# A nanobody against a cupin domain, side chain by side chain

The target was a cupin type-2 domain-containing protein from the bacterial candidate phyla: MYAKKFEDTKFEEQFGNEYNILLPKEMTESLQLALVKVKRGSLTPKHTHEDEEQAYIILKGSGIVRLNDEEEKVGEGMIVYIPRETEHEIKNTGEDELTYIYVANWPSAQ

The starting binder was a 122-residue nanobody: QVQLVESGGGLVQAGGSLRLSCAASGLTFSDYIMGWFRQAPGKEREFVAAIDDDGDTGYADSVKGRFTISRDNSKNTQYLQMNSLKPEDTAVYYCAALRPTSSGILFKYDYWGQGTQVTVSS

The two are predicted to dock like this:
């Protein structure tokens, strides 16, 4: 059985942002989960996933999500669905740290 | 063949400044996020700063407010301006390049430079 507190998961840092890998790919058939904390004004790369669909679950703070040419303000309690092959980015535009859960399904990852 | 070549390292007194440069060849520079990492003796390599093709930046907490990353796409070069240097900034500084394409949460840098030594004396 895999059951862990957030603080007991693998910690990573990229671009000055914090990542806890809640559910690593190597333990699953097709799922990945992470807790992501984005600092005010911090770099969050825009990118496209060919084989992943994703969702963001916003836990704290506020920001902007862009999917291709569409843009939406997001905040606490909102979800964002990201289809495969969709260029996307999320930016912290608020005063506080932006915290969200990243969920991905990658059924072609072998 | 991709090459990243760092320059501008050296010895400087605490409180001083240095500007590092990283010249890139063999890649389409505008496709890459450019970054700086550093590694002090006996420690793991750590993130310092990064800049994307739109000019958005990210910094490690330990350098925020003192270091400034920039890029000049016409020269295929990125820069790290390091002000208010401290002895704990002593390290080999590495240039890195990342094409932001991936499966998963974390990005992996595609190319690394050979490093330039920065030594800050008290």
């Amino acid at each position: 059985m895999y059951a862990k507190k957030f603080e007991d998961t693998k910690f990573e840092e990229q671009f000055g942002n914090e990542y806890n890998i809640l559910l690593p790919k190597e333990m699953t058939e097709s799922l990945q989960l992470a807790l992501v904390k984005v600092k005010r004004g911090s770099l969050t790369p825009k990118h496209t996933h060919e084989d992943e669909e994703q969702a963001y679950i916003i836990l704290k703070g506020s920001g902007i999500v862009r999917l291709n040419d569409e843009e939406e303000k997001v905040g606490e309690g909102m979800i964002v669905y990201i289809p495969r092959e969709t260029e996307h980015e999320i930016k912290n535009t608020g005063e506080d740290e932006l915290t969200y859960i990243y969920v991905a399904n990658w059924p072609s990852a072998q | 063949q991709v090459q990243l070549v760092e320059s501008g390292g050296g010895l400087v007194q605490a409180g001083g400044s240095l500007r590092l440069s990283c010249a890139a060849s063999g890649l389409t520079f505008s496709d890459y996020i450019m970054g700086w990492f550093r590694q002090a003796p006996g420690k793991e390599r750590e993130f310092v700063a990064a800049i994307d093709d739109d000019g958005d930046t990210g910094y490690a907490d330990s350098v925020k407010g003192r270091f400034t990353i920039s890029r000049d796409n016409s020269k295929n070069t990125q820069y790290l301006q390091m002000n208010s240097l401290k002895p704990e900034d002593t390290a080999v500084y590495y240039c890195a390049a990342l094409r932001p394409t991936s499966s998963g949460i974390l990005f992996k840098y595609d190319y690394w430079g050979q490093g330039t030594q920065v030594t800050v004396s008290s």

Residues are numbered sequentially along each chain, without an antibody numbering scheme. All structures and binding effects here were predicted by evaluating computer-built complexes, and none was measured.

The site combined loops and strands. The nanobody's second binding loop, CDR2, lay against the target's loop residues F15 and L43. Its third, CDR3, ran past the target's P45, H47, H49 and E52 and reached a strand surface that included Y19, I21, A34 and Y102. Each round mutated the best design so far, called the parent sequence.

## The far end of CDR3

Round 1 tried I105V in CDR3, which was predicted to be tolerated. Isoleucine had rested against the target's Y19, I21, Q32, A34 and Y102. Valine, one carbon smaller, kept Y19, A34 and Y102, lost I21, and met Q32 through a backbone hydrogen bond instead. Most of the hydrophobic contact survived, but without a gain the parent sequence stayed.

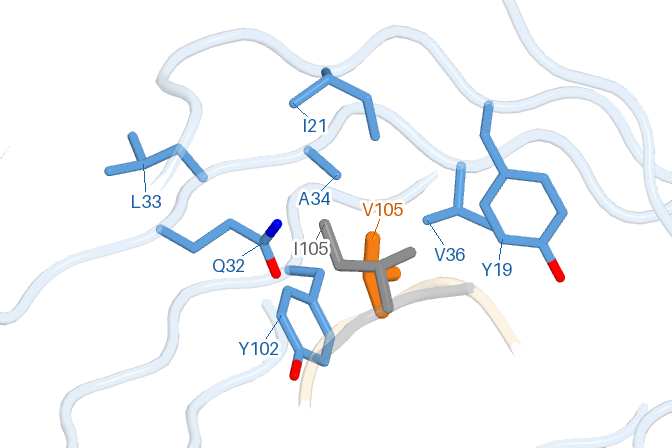
I105V beside the target's Y19, A34 and Y102, with the old side chain gray, the new one orange and target residues blue. These views use one predicted model apiece and draw its polar contacts as dashes; the description keeps to bonds found in a majority of the models.

With F107Y in round 2, the modelled interaction stayed about as strong. Both rings lay against the target's F15, P45 and H47, with a backbone hydrogen bond to Q14. Tyrosine also touched Q14 and bonded to the backbone of P45, while nearby contacts shifted. There seemed to be room for a hydroxyl but no net reward, and F107 remained.

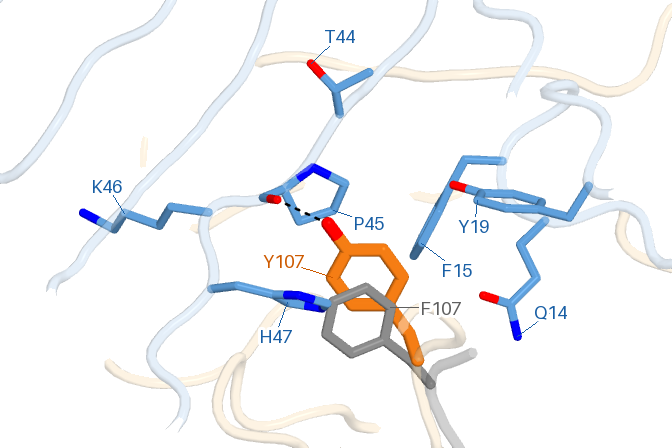
F107Y among the target's Q14, F15, P45 and H47.

## Around the target's P45

Round 3 placed I33R in CDR1 and produced a far poorer predicted binder. Isoleucine had leaned on the target's P45, whereas the arginine variant could not be positioned reliably. A long, charged side chain probably suited this nonpolar spot badly, and the mutation was dropped.

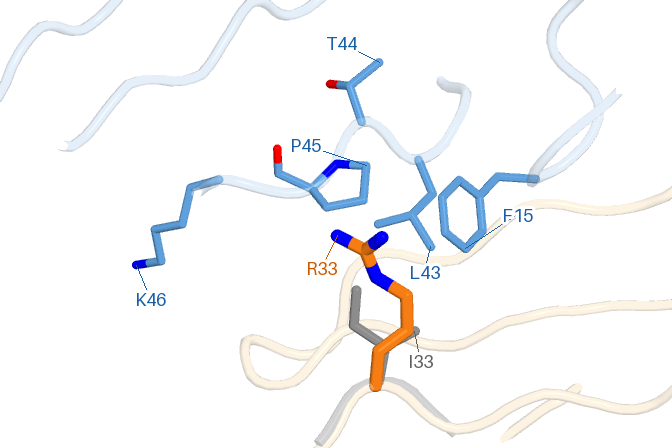
I33R, laid onto the parent's pose, near the target's F15, L43 and P45.

Round 4 combined I33V with G104S in CDR3, and predicted binding held level. Valine preserved the contact with the target's P45, consistent with a preference for compact, nonpolar residues there. Serine gave up glycine's backbone hydrogen bond to the target's E52 and found no lasting partner. The binder's S103 also lost its bonds to target K25 and E52, while the backbone of I105 gained one to Q14. Neither mutation was kept.

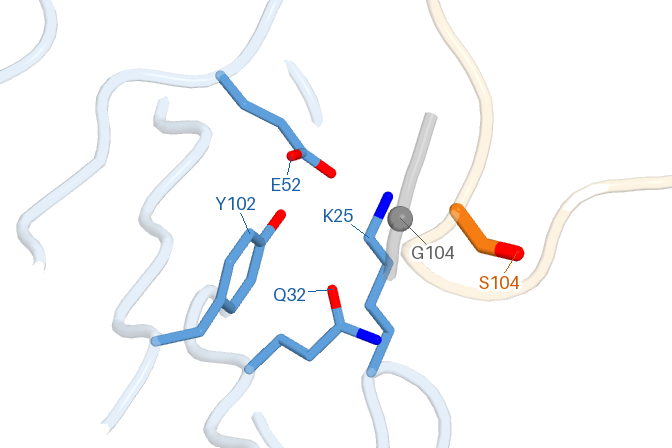
G104S with the target's K25, Q32, E52 and Y102.

P100S, the CDR3 mutation of round 5, was predicted to be damaging. Proline had only grazed the target's P45, K46 and H47, and the serine variant's placement was uncertain, so contacts explained little. Proline restricts the backbone and may have helped hold the loop in shape. It stayed in the parent sequence.

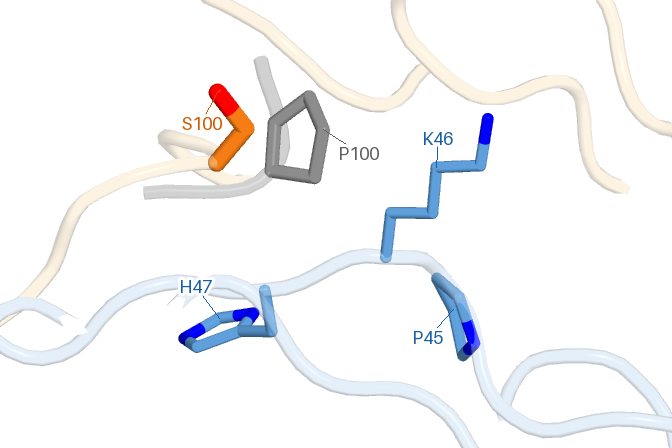
P100S next to the target's P45, K46 and H47.

## The middle of CDR3

In round 6, I51V in CDR2 and L106W in CDR3 were together predicted to be tolerated. Either residue at position 51 merely brushed the target's L43. Leucine 106 had spread across the target's E12, Q14, Y19 and I21, but tryptophan retained only I21. The binder's neighbouring F107 also shifted from target P45 toward Y19. Extra bulk thus rearranged the contacts without evident benefit, and the pair was set aside.

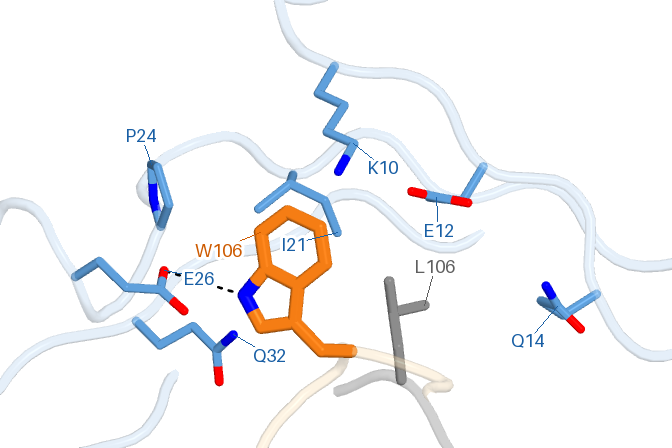
The binder's L106W near the target's E12, Q14 and I21.

Round 7 tested S102T, with no real change in the modelled interaction. Threonine kept serine's backbone hydrogen bond to the target's H49 and added a side-chain bond to the same histidine. Such bonds often earn little because they replace bonds to water, which may have been the case here. The parent sequence kept serine.

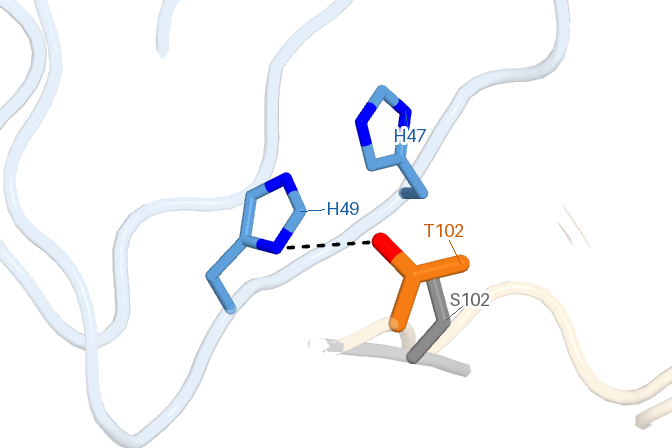
S102T alongside the target's H47 and H49.

S103I, in round 8, gave a comparable predicted binder. Serine's hydrogen bonds to the target's K25 and E52 gave way to packing against the target's own W106. A nonpolar contact apparently made up for the polar ones, and the mutation was not adopted.

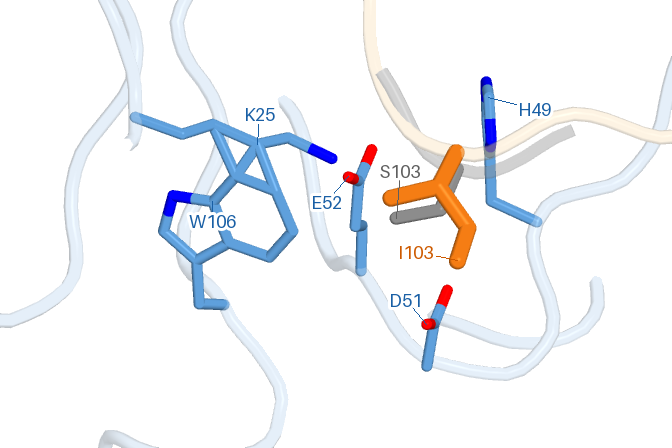
S103I with the target's K25, E52 and W106.

## CDR2 and the target's F15 and L43

Round 9 introduced A50Y in CDR2, and the modelled interaction became much weaker. Alanine's methyl group had sat directly against the target's F15. No dependable arrangement emerged for the tyrosine variant, plausibly because its ring needed space that F15 already occupied. Alanine was retained.

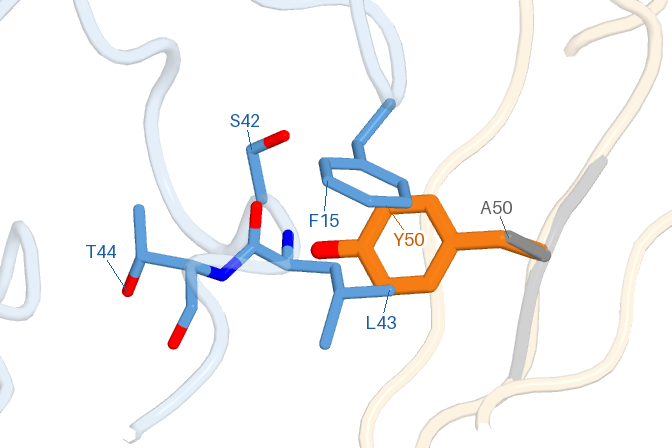
A50Y, superimposed on the parent's pose, beside the target's F15 and L43.

In round 10, G58W in the same loop was predicted to be advantageous. Glycine had scarcely reached the target's F15 and L43. Tryptophan covered both, extended to P45 and hydrogen-bonded to the backbone of L43. Its broad ring and NH group offered a natural match for a hydrophobic patch with an accessible backbone.

There were costs: the binder's I33 left target P45, its D52 left L43, and its D56 lost a salt bridge to K91 and approached the like-charged E89. However, D56 gained packing against L43, as did P100 against the target's H47. Filling the space beside F15 seemingly outweighed the losses, and G58W entered the parent sequence.

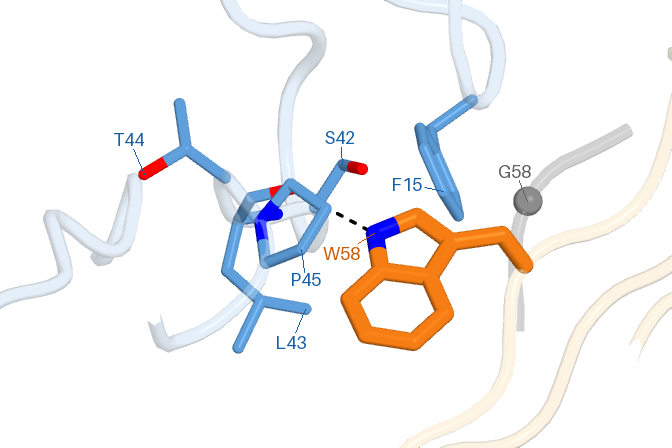
G58W with the target's F15, L43 and P45.

Round 11 followed with W58V, a far poorer predicted binder. Where tryptophan had spanned the target's F15, L43 and P45, the valine variant had no trustworthy placement. A short, branched side chain presumably could not cover that surface, and it had no hydrogen-bond donor to offer. W58 stayed.

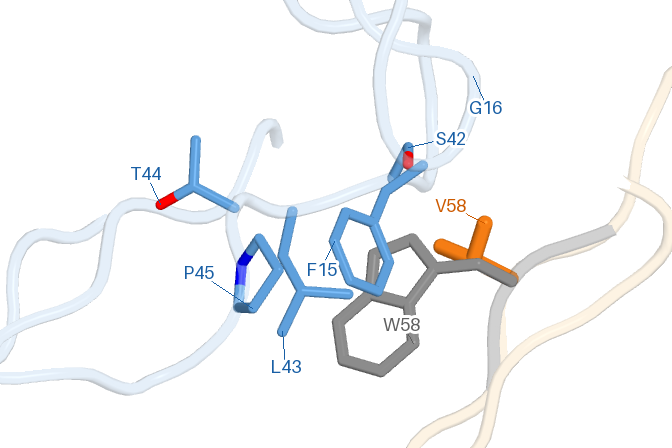
W58V, laid onto the parent's pose, near the target's F15, L43 and P45.

## CDR3 across the strands

Round 12 made I105V in the parent sequence carrying W58, and the modelled interaction grew stronger. Here isoleucine had touched the target's Y19, Q32, A34 and Y102. Valine still packed against Y19, A34 and Y102, while its backbone hydrogen-bonded to Q32 and Y102.

The same mutation had been neutral in round 1. This time there was no I21 contact to lose, and the bond to Y102 was new, so the smaller residue may have let the loop settle more closely. A mutation's predicted effect could depend on the rest of the sequence. I105V was carried forward.

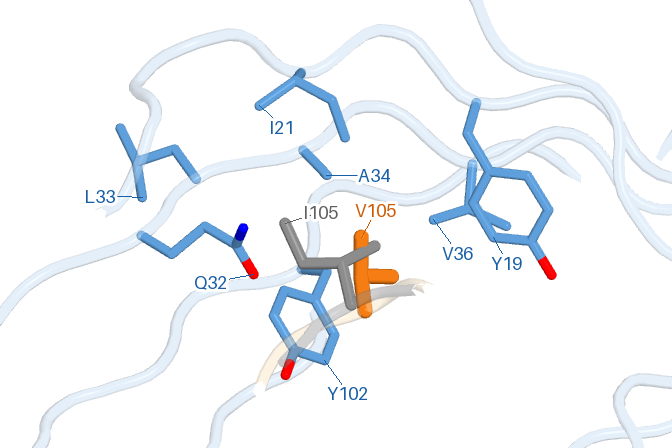
I105V among the target's Y19, Q32, A34 and Y102.

The round 13 pair, S103P and L106T, was predicted to be damaging. Serine 103 had been only loosely engaged, and proline packed against the target's W106. Threonine exchanged leucine's broad contact with target E12, Q14, Y19 and I21 for a hydrogen bond to E12, while neighbouring hydrogen bonds were reshuffled. Lost hydrophobic coverage was a plausible cause, but so was proline's constraint on the backbone. Both mutations were discarded.

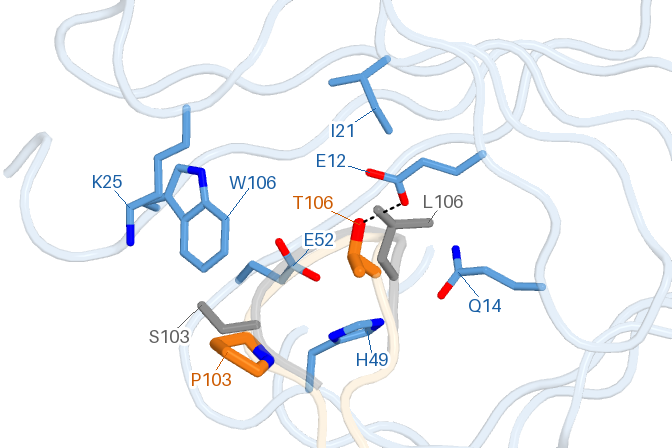
The binder's S103P and L106T with the target's E12, Q14, I21 and W106.

After F107T in round 14, the modelled interaction was much weaker. Phenylalanine had nestled among the target's F15, P45 and H47, whereas threonine touched Q14 and Y19 instead. Other binder residues picked up contacts with F15 and P45, but S102 lost its hydrogen bonds to target T48 and H49, and V105 lost its bond to Q32. The ring appeared to anchor much of CDR3, and it was kept.

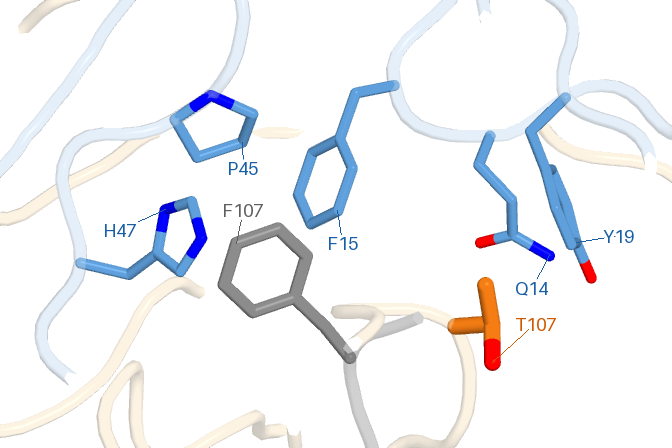
F107T beside the target's Q14, F15, Y19, P45 and H47.

## From the histidine loop to the strands

Round 15 paired T101R with S102I in CDR3 and yielded a better predicted binder. Threonine had hardly engaged the target's T48 and E50. Arginine lay along H49 and E50, bonded to the E50 backbone and formed a salt bridge with E85, putting a positive charge in an acidic neighbourhood.

Isoleucine gave up serine's hydrogen bonds to the target's H49 but packed against H47 and H49. It kept the backbone pairing with T48 and extended it to E50, and the binder's S103 regained its bond to target E52. Neither mutation was tested alone, so the credit belonged to the pair, and both joined the parent sequence.

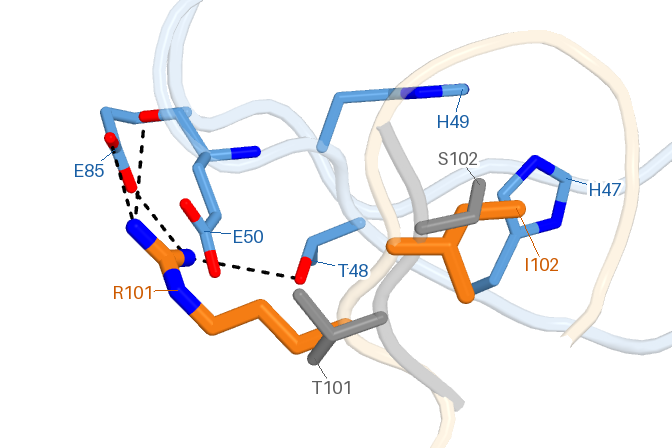
T101R and S102I with the target's H47, T48, H49, E50 and E85.

V105A was predicted to be tolerated in round 16. Alanine lost valine's packing against the target's Y19 and A34 but still touched Y102 and made a backbone hydrogen bond to Q32. The backbone of the binder's I102 also gained a bond to target H49. These bonds may have offset the smaller side chain, and valine remained.

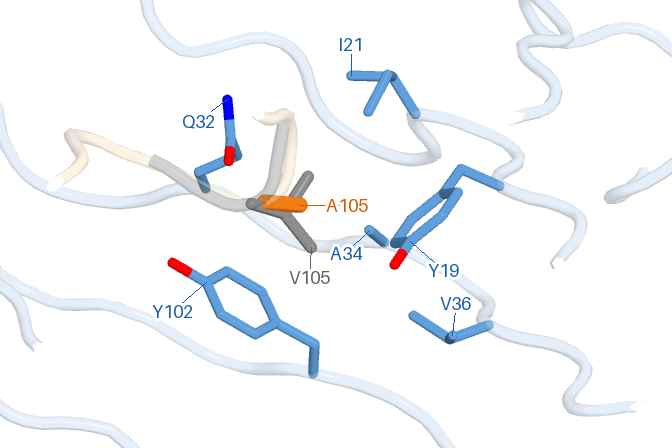
V105A facing the target's Y19, Q32, A34 and Y102.

## The surroundings of the target's F15

Round 17 brought Y109L, late in CDR3, which was predicted to be severely damaging. Tyrosine had made only glancing contact with the target's F15, and leucine made no consistent contact with the target. That difference did not explain so large an effect, although the ring may have supported the binder's own loop. Y109 was retained.

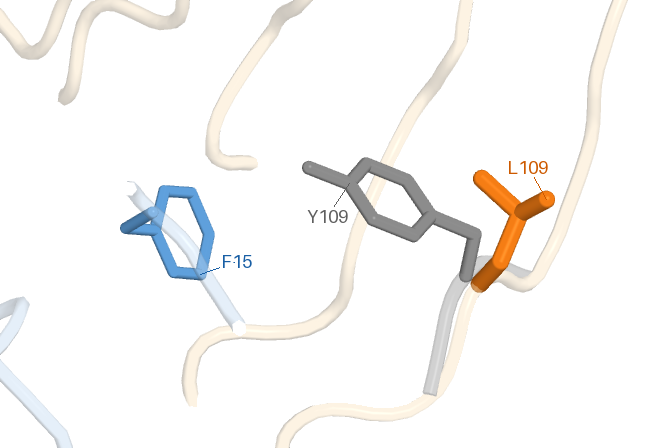
Y109L near the target's F15.

With L98R in round 18, the modelled interaction weakened sharply. This leucine, near the start of CDR3, had pressed against the target's F15, and the arginine variant could not be placed with any certainty. Introducing a charge into a hydrophobic cluster was the likely problem. The parent sequence was unchanged.

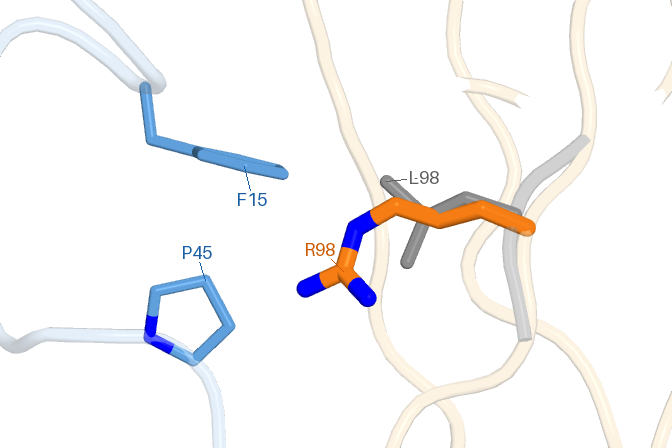
L98R, superimposed on the parent's pose, with the target's F15 and P45.

Round 19 joined D56S in CDR2 to F107L in CDR3, giving a much poorer predicted binder. Serine removed the negative charge near the target's E89 and only skimmed L43. Leucine kept phenylalanine's partners, target Q14, F15, P45 and H47. Elsewhere, the binder's R101 lost its bond to the E50 backbone and I102 gained one to H49.

These modest shifts did not account for the drop. A need for an aromatic ring at 107 would fit the tyrosine and threonine results, but D56S could also have contributed. Neither mutation was kept.

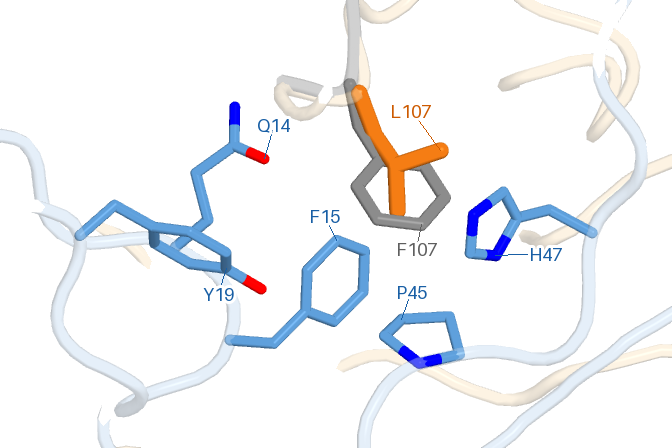
F107L among the target's Q14, F15, P45 and H47.

## What this target wanted from a binder

The best design carried G58W, T101R, S102I and I105V. It was a far better predicted binder than the starting nanobody, with a confidently modelled interface.

Its sequence was: QVQLVESGGGLVQAGGSLRLSCAASGLTFSDYIMGWFRQAPGKEREFVAAIDDDGDTWYADSVKGRFTISRDNSKNTQYLQMNSLKPEDTAVYYCAALRPRISGVLFKYDYWGQGTQVTVSS

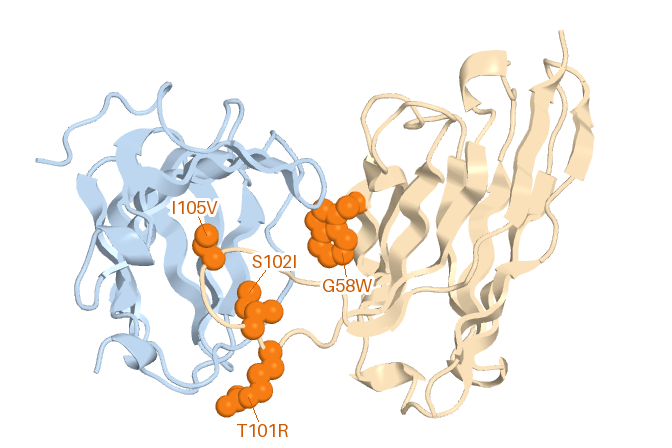
The final complex, with the target pale blue, the binder pale orange and the side chains that differ from the start shown as orange spheres.

The predictions favored a close hydrophobic enclosure around the target's F15, built from the binder's I33, F47, A50, W58, L98 and F107. Size and shape appeared to matter: a small residue at 50, tryptophan at 58, aliphatic side chains at 33 and 98, and phenylalanine or tyrosine at 107.

Along the target's loop from H47 to E52, they favored proline at binder position 100 and the combination of arginine at 101 with isoleucine at 102. That stretch supplied backbone hydrogen bonds, packing against the histidines and a salt bridge to E85. On the strands, a modest nonpolar residue such as valine suited position 105, with leucine at 106 for broader coverage. The binder's acidic D54 and D61 paired with the target's K46 and K39, though neither was tested.

The predictions argued against arginine at 33 or 98, a bulky ring at 50, valine in place of W58, and the loss of the rings at 100, 107 or 109. Both P100 and Y109 had looked marginal when they were mutated, so sparse contact with the target was a poor guide to what could be replaced.